# Designing a minibinder against human SPINK9

The target is human serine protease inhibitor Kazal-type 9 (SPINK9). Its binding site is mostly a loop that displays aromatic side chains and a methionine, with acidic residues nearby.

Target sequence: IECAKQTKQMVDCSHYKKLPPGQQRFCHHMYDPICGSDGKTYKNDCFFCSKVKKTDGTLKFVHFGKC

Starting binder, 94 residues with four helices: DEEEEEISEEEFNAILTSFLKKYGFKSPRQLLNMIIRLLRRRLGKKRFKSERDFYRAGRRVLRRRIKKLSKKNRRFLLRVLRMNARYLYHEVQQ

Predicted structure:
């Protein structure tokens, strides 16, 4: 059971649109942290995926939870 | 203004975890999506001058919808609405 959970966990940012320069995304504030490939802990999927779109996909998902 | 930090993060997260489990939500995002759908259905065609006006209307809609839940769960869901009012305003009004 625990192995199946781990192999399935990914964040899908495809539903987030890239914002024009100078615009910011208004994110929800539910705590559900994500560790990014840049070594930073993101508060939730909205903050993480916003950064993913800003970096044109250079930022990658590492795991759920704090880094 | 004075509602920003009424419940500790730890208390909020504990209630959130319990609520998700009890009602079968897979994530906090899924719960928010349910609220977005409700507010879009009831308020999506209305125009609000401000987040606060939208929030007040959304609060009334949510209160009617959740009347049969426990007092603890009603407080929790209204807190979820308040904490995310700006996000919900932009998601529903756009």
């Amino acid at each position: 059971i625990e192995c199946a959970k781990q192999t399935k966990q990914m964040v899908d940012c495809s539903h987030y649109k890239k914002l024009p320069p100078g615009q910011q995304r208004f994110c929800h504030h539910m705590y559900d942290p994500i560790c990014g490939s840049d070594g930073k802990t993101y508060k939730n999927d909205c903050f993480f995926c916003s950064k993913v779109k800003k970096t044109d996909g250079t930022l990658k998902f590492v795991h759920f939870g704090k880094c | 203004d004075e509602e920003e930090e009424e419940i500790s993060e730890e208390e909020f997260n504990a209630i959130l975890t319990s609520f998700l489990k009890k009602y079968g939500f897979k994530s906090p995002r899924q719960l928010l999506n349910m609220i977005i759908r409700l507010l879009r259905r009831r308020l999506g065609k209305k125009r609000f001058k401000s987040e606060r006006d939208f929030y007040r209307a959304g609060r009334r809609v949510l209160r009617r919808r959740i009347k049969k839940l426990s007092k603890k769960n009603r407080r929790f869901l209204l807190r979820v609405l308040r904490m995310n009012a700006r996000y919900l305003y932009h998601e529903v009004q756009q």

At the start, binder residues Leu16, Pro28, Leu32 and Val80 surround target Met30. On binder helix 4, Arg86 and His90 lie against target Phe26, Tyr87 covers target Cys27 and His28, and Asn84 hydrogen-bonds to the target backbone. Binder Arg29 forms a salt bridge with target Asp45.

All structures and outcomes here are computed from predicted interfaces, not measured. Each design is built from and compared with the incumbent, the best design so far. Residues belong to the binder unless marked as the target's.

## Met83→Ile + His90→Gln

With Ile83 and Gln90 on helix 4, the design is predicted to bind better and becomes the incumbent. Met83 only grazes target His29, whereas isoleucine settles against it. Gln90 keeps the contact with target Phe26 and adds a hydrogen bond to its backbone, a role that suits a flexible amide. Either substitution could account for the gain.

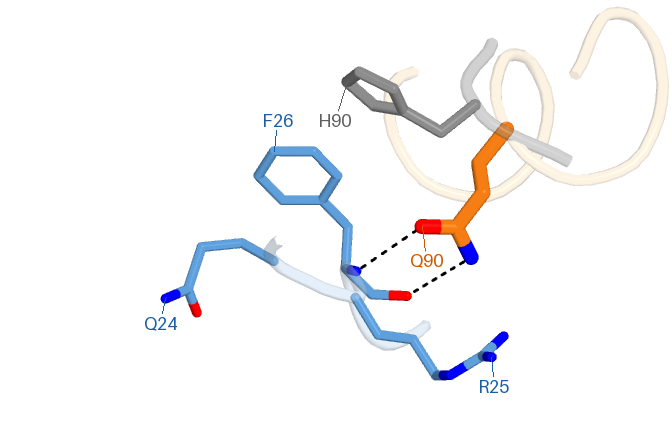
His90→Gln beside target Gln24, Arg25 and Phe26, with the old side chain gray, the new one orange and target residues blue. In every panel, a dashed line is a polar contact in that particular model; the text goes by what most predictions agree on, which may be fewer bonds.

## Pro28→Glu + Arg86→Trp

This pair is predicted to be severely damaging. In the incumbent, Pro28 on helix 2 meets target Met30 and Asp32, and Arg86 meets target Phe26; the variant has no reliable placement. Glutamate may be repelled by target Asp32, or tryptophan may be too bulky, but the effects cannot be separated.

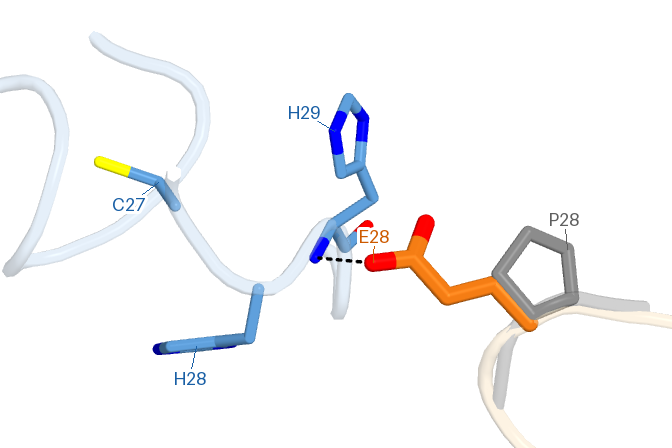
Pro28→Glu with target Cys27, His28 and His29, the old binder overlaid on the new pose.

## Leu16→Met + Tyr87→Ala

The design carrying Met16 and Ala87 is predicted to bind far more weakly, and its position on the target is uncertain. Alanine removes the ring that covers target Cys27 and His28, plausibly the larger loss. Methionine keeps helix 1 hydrophobic beside target Met30, although its different shape could also matter.

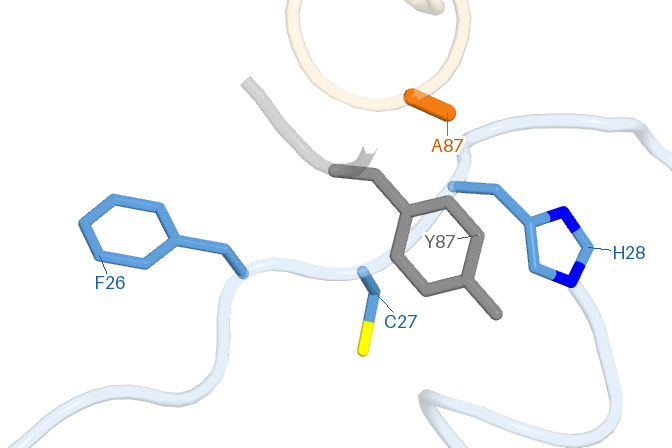
Tyr87→Ala beside target Phe26, Cys27 and His28.

## Thr17→Arg + Arg40→Lys + Arg86→Pro + Gln94→Asn

Together these substitutions are predicted to be very harmful, leaving no dependable model of the complex. Only Arg86 among the replaced residues has a steady contact, with target Phe26. Proline lacks the backbone NH that a helix uses for hydrogen bonding, so distortion of helix 4 is a likely cause.

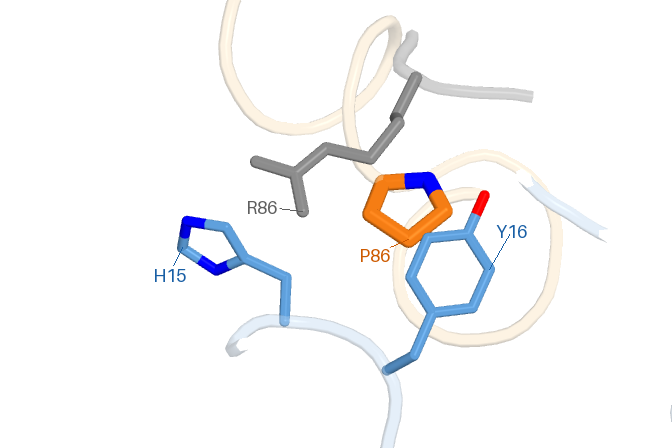
Arg86→Pro with target His15 and Tyr16, the old binder overlaid on the new pose.

## Asp1→His + Leu16→Thr + Leu69→Phe + Arg86→Pro

Much worse binding is predicted for this combination, again without a trustworthy pose. Asp1 and Leu69 sit in loops with no lasting target contact, while threonine shortens the side chain facing target Met30. The recurrence of Pro86 strengthens the suspicion that helix 4 must stay regular.

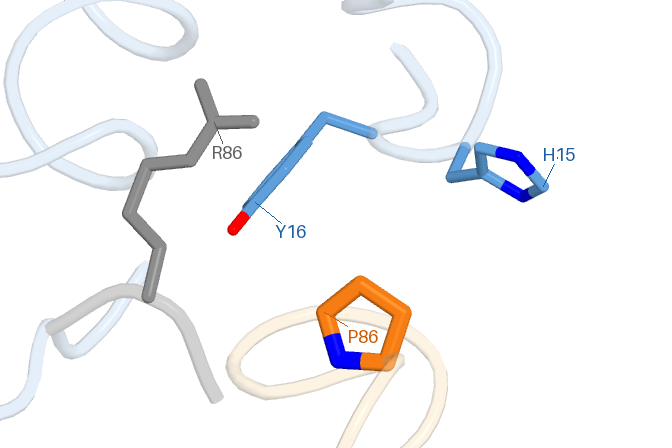
Arg86→Pro after superposing the old binder on the new pose, with target His15 and Tyr16.

## Asn13→Leu + Ile83→Lys

Leu13 and Lys83 are predicted to be tolerated, with no gain, so the incumbent stays. On helix 1, leucine rests against target Tyr31 as asparagine does. Lys83 loses most of the contact with target His29, while Asn84 picks up one with target Met30. Close packing at position 83 therefore seems dispensable in this setting.

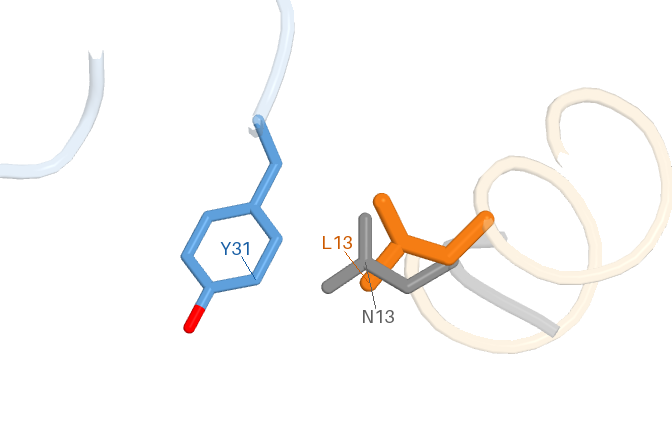
Asn13→Leu beside target Tyr31.

## Leu16→Thr + Ser18→Ala + Tyr55→Lys + Arg86→Asp

This set is predicted to be harmless, though no better, and is not kept. Thr16 only brushes target Met30, Asp86 still lies against target Phe26, and positions 18 and 55 stay off the interface. Glu9 gains a salt bridge to target Lys43, and Arg29 trades a hydrogen bond to target His28 for one to target His15.

Position 86 thus accepts a charge reversal here, suggesting that the proline designs suffer from a disturbed backbone more than from losing arginine.

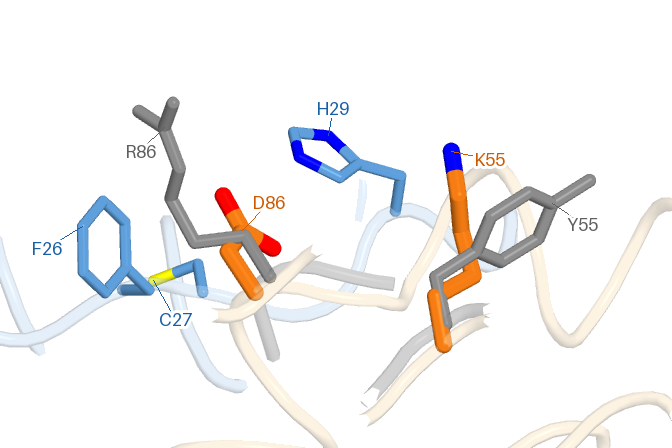
Arg86→Asp and Tyr55→Lys with target Phe26, Cys27 and His29.

## Ala14→Arg + Leu20→Ile

With these two helix 1 substitutions, predicted binding is about the same and the incumbent stands. Neither position holds a target contact before or after, yet the interface shifts. Leu16 moves from target Met30 to Tyr31, Leu31 reaches target Met30, and Glu9 pairs with target Lys43. Arg29 loses its salt bridge and Asn84 leaves target His28, so gains and losses may cancel.

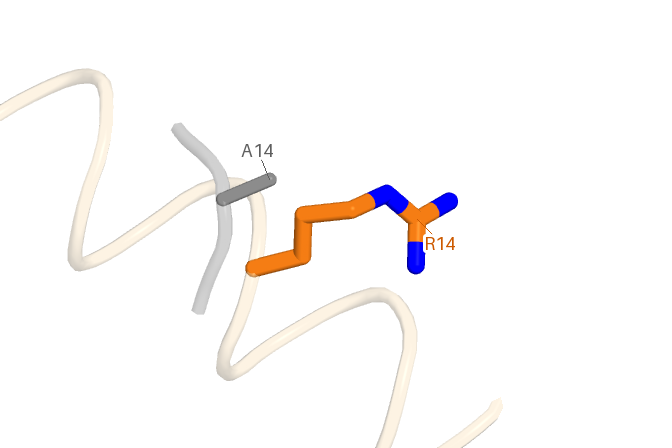
Ala14→Arg, with no target residue near enough to draw.

## Leu32→Ser + Gln90→Leu

Ser32 with Leu90 is predicted to bind far worse, and the complex cannot be modelled reliably. Leu32 on helix 2 spans target His28 and Met30, a surface that small, polar serine would cover poorly. Leucine at 90 also gives up the side-chain hydrogen bond to target Phe26, so this design alone cannot assign the loss.

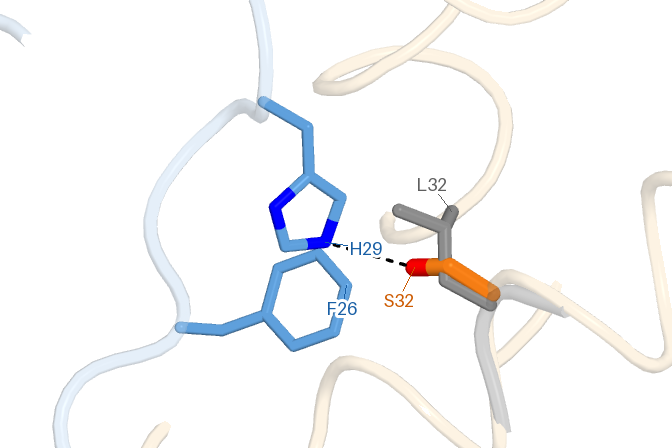
Leu32→Ser with target Phe26 and His29, the old binder overlaid on the new pose.

## Leu32→Ser + Tyr87→Leu

Pairing Ser32 with Leu87 is predicted to be highly damaging, with no settled binding mode. Both original side chains touch target His28. Leucine keeps position 87 hydrophobic but lacks tyrosine's flat ring, so that histidine probably loses support from two helices at once.

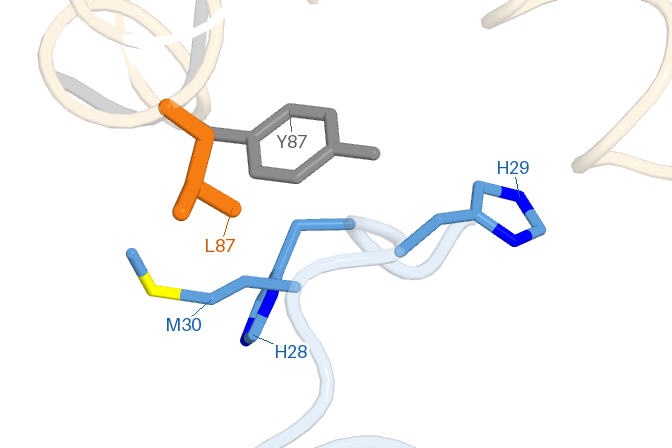
Tyr87→Leu with target His28, His29 and Met30, the old binder superposed on the new pose.

## Arg29→Ser + Lys71→Arg + Arg86→Pro + Gln90→His

This design is predicted to bind much more weakly and finds no convincing placement. Serine cannot reproduce Arg29's salt bridge to target Asp45 and is probably too short for its hydrogen bonds to target Tyr16 and His28. Lys71 has no steady contact, and His90 restores the starting residue. Because Pro86 is also present, the cost of losing Arg29 remains unknown.

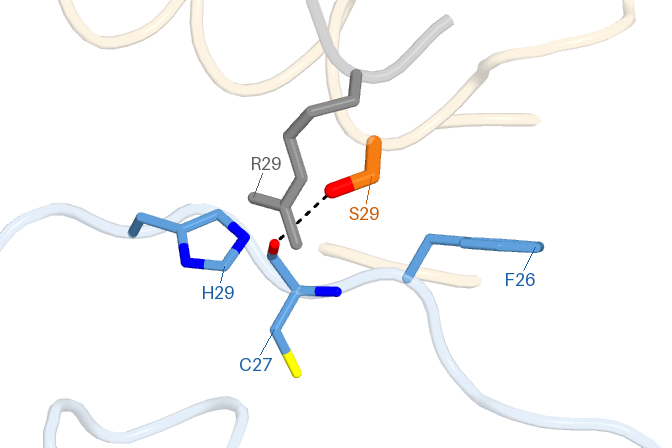
Arg29→Ser with target Phe26, Cys27 and His29, the old binder overlaid on the new pose.

## Ile83→Tyr + Tyr87→Ala

Tyr83 with Ala87 is predicted to be harmful, and the new contacts are uncertain. In effect the tyrosine moves one turn along helix 4, from target Cys27 and His28 to the position facing target His29. A ring there apparently does not replace the one at 87.

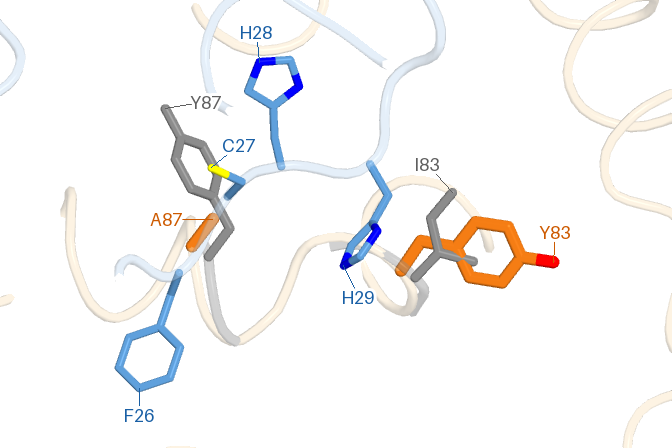
Tyr87→Ala and Ile83→Tyr beside target Phe26, Cys27, His28 and His29.

## Met34→Phe + Val80→Leu + Gln90→His + Glu91→Gln

Weaker binding is predicted for these substitutions, with no well-defined pose. Val80 touches target Met30, where a longer leucine may crowd the fit, and His90 may forfeit the hydrogen bond to target Phe26. Met34 has no steady contact and Glu91 only skims target Arg25, making them less obvious causes.

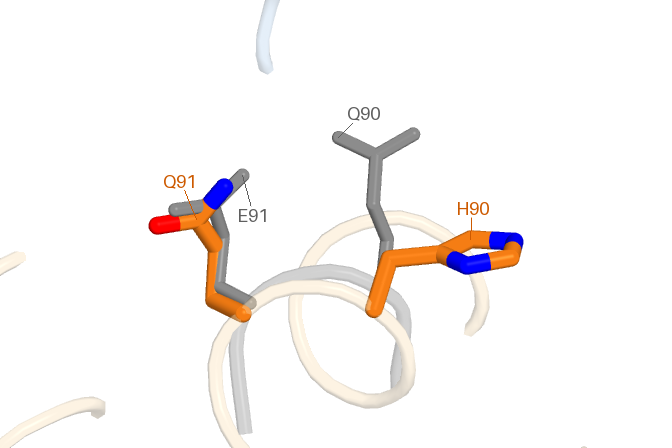
Gln90→His and Glu91→Gln, the old binder overlaid on the new pose, with no target residue near enough to draw.

## Ser8→Asp + Val80→Leu + Leu81→Phe + Gln90→His

This combination is predicted to bind worse, and its docking is again doubtful. Ser8 in a loop and Leu81 on helix 4 make no lasting target contact. Leu80 and His90 are shared with the previous design, which points to one or both without distinguishing them.

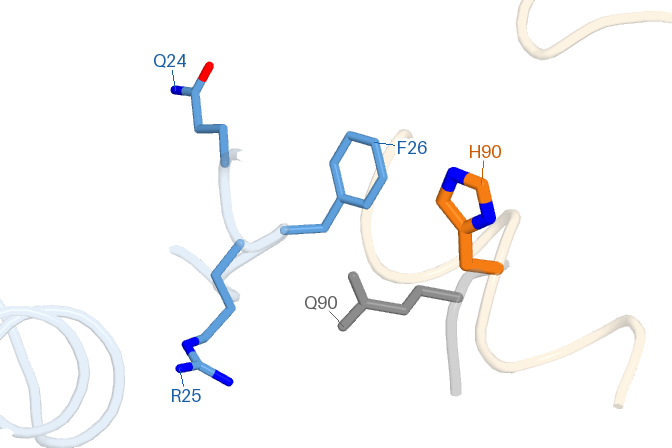
Gln90→His beside target Gln24, Arg25 and Phe26.

## Asn84→Ser + Gln90→Leu

Ser84 and Leu90 together are predicted to be damaging, and the binder sits differently on the target. Asn84 touches target His28 and hydrogen-bonds to the backbone of target His29, whereas Ser84 merely grazes target Phe26. Position 90 moves from target Phe26 to Met30. Serine may be too short to make the bond that keeps helix 4 aligned with the loop.

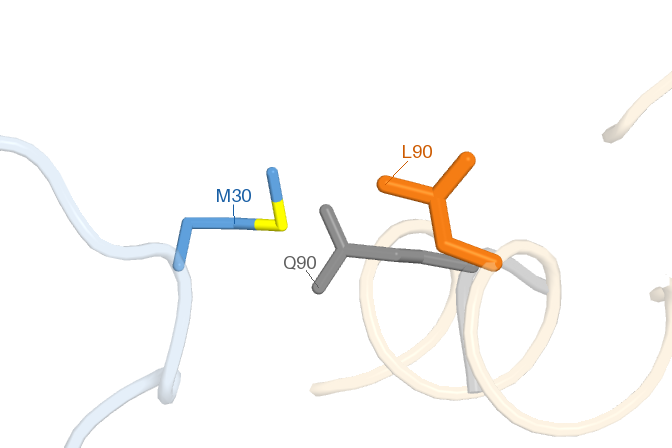
Gln90→Leu with target Met30, the old binder superposed on the new pose.

## Thr17→Arg + Met34→Ala + Gly58→Ala + Asn73→Asp

These substitutions are predicted to be advantageous, and all pass into the new incumbent. Arg17 on helix 1 makes a glancing contact with target Tyr31 that threonine lacks; the other positions stay off the interface. The contacts do not explain the gain. Alanine in place of glycine may steady helix 3, but no design tests that alone.

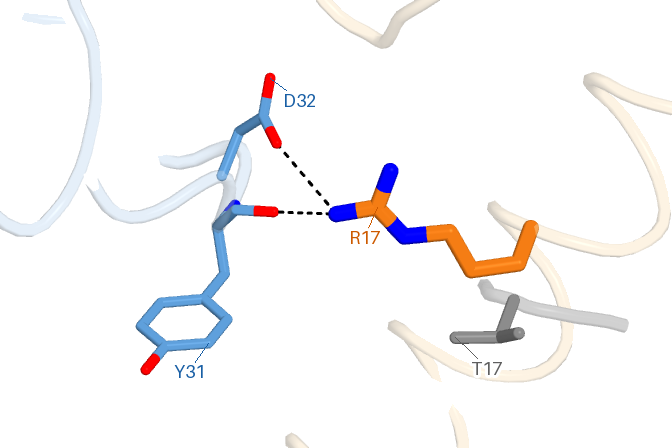
Thr17→Arg beside target Tyr31 and Asp32.

## Ser27→His + Gln90→Leu

With His27 and Leu90, the design is predicted to bind more tightly and becomes the incumbent. Ser27, in the loop before helix 2, hardly reaches target Asp32. Histidine hydrogen-bonds to that residue and lies against both it and target Phe64, as suits a polar aromatic ring.

Leu90 loses the hydrogen bond to target Phe26 and most of the packing on target Arg25 and Phe26. His27 is thus the likelier source of the gain. Leu90's presence here also suggests that Ser32 and Ser84 drive the losses in their pairings with it.

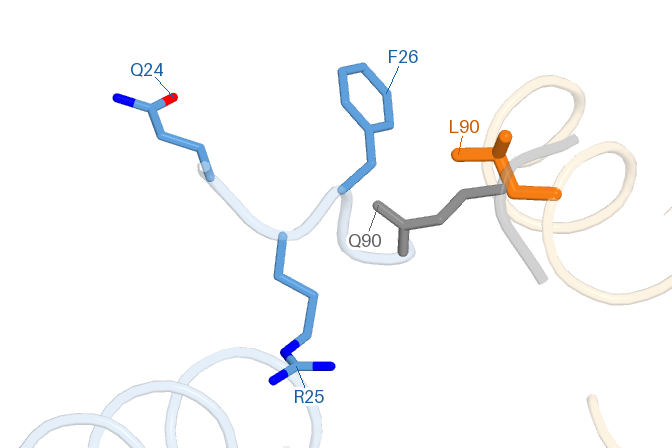
Gln90→Leu beside target Gln24, Arg25 and Phe26.

## The resulting design

The best design carries Thr17→Arg + Ser27→His + Met34→Ala + Gly58→Ala + Asn73→Asp + Met83→Ile + His90→Leu. It is predicted to bind far better than the start, with moderate confidence in the modelled interface. In this model Arg17 also forms a salt bridge with target Asp32 and a hydrogen bond to the backbone of target Tyr31.

Final sequence: DEEEEEISEEEFNAILRSFLKKYGFKHPRQLLNAIIRLLRRRLGKKRFKSERDFYRAARRVLRRRIKKLSKKDRRFLLRVLRINARYLYLEVQQ

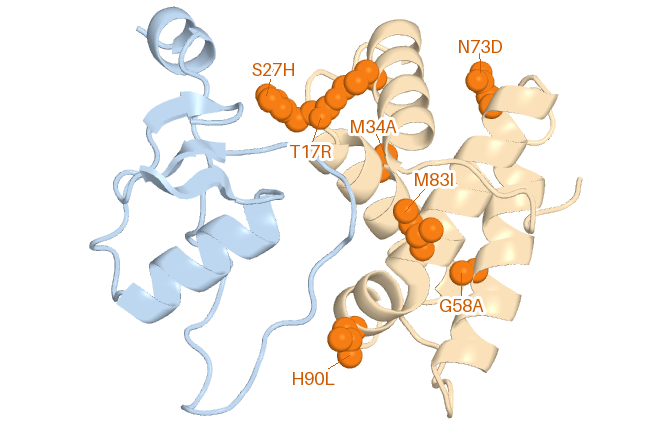
The whole final complex, with the target pale blue, the binder pale orange and side chains that differ from the start as orange spheres.

## What SPINK9 wants from a binder

The predictions favor a hydrophobic pocket around target Met30, built from Phe12, Leu16, Pro28, Leu32 and Val80. Beside it they favor an unbroken helix 4, with an aromatic ring at 87 across target Phe26, Cys27 and His28, and an amide at 84 bonding to the target backbone. At the acidic edge, they favor hydrogen-bond donors and positive charge: Arg17 and His27 toward target Asp32, and Arg29 toward target Asp45.

Positions 13, 16, 83, 86 and 90 accept some variation. The predictions argue against proline at 86, serine at 32 or 84 and loss of the ring at 87, and more tentatively against leucine at 80 and glutamate at 28. Every design changes several residues together, so each of these preferences is an inference.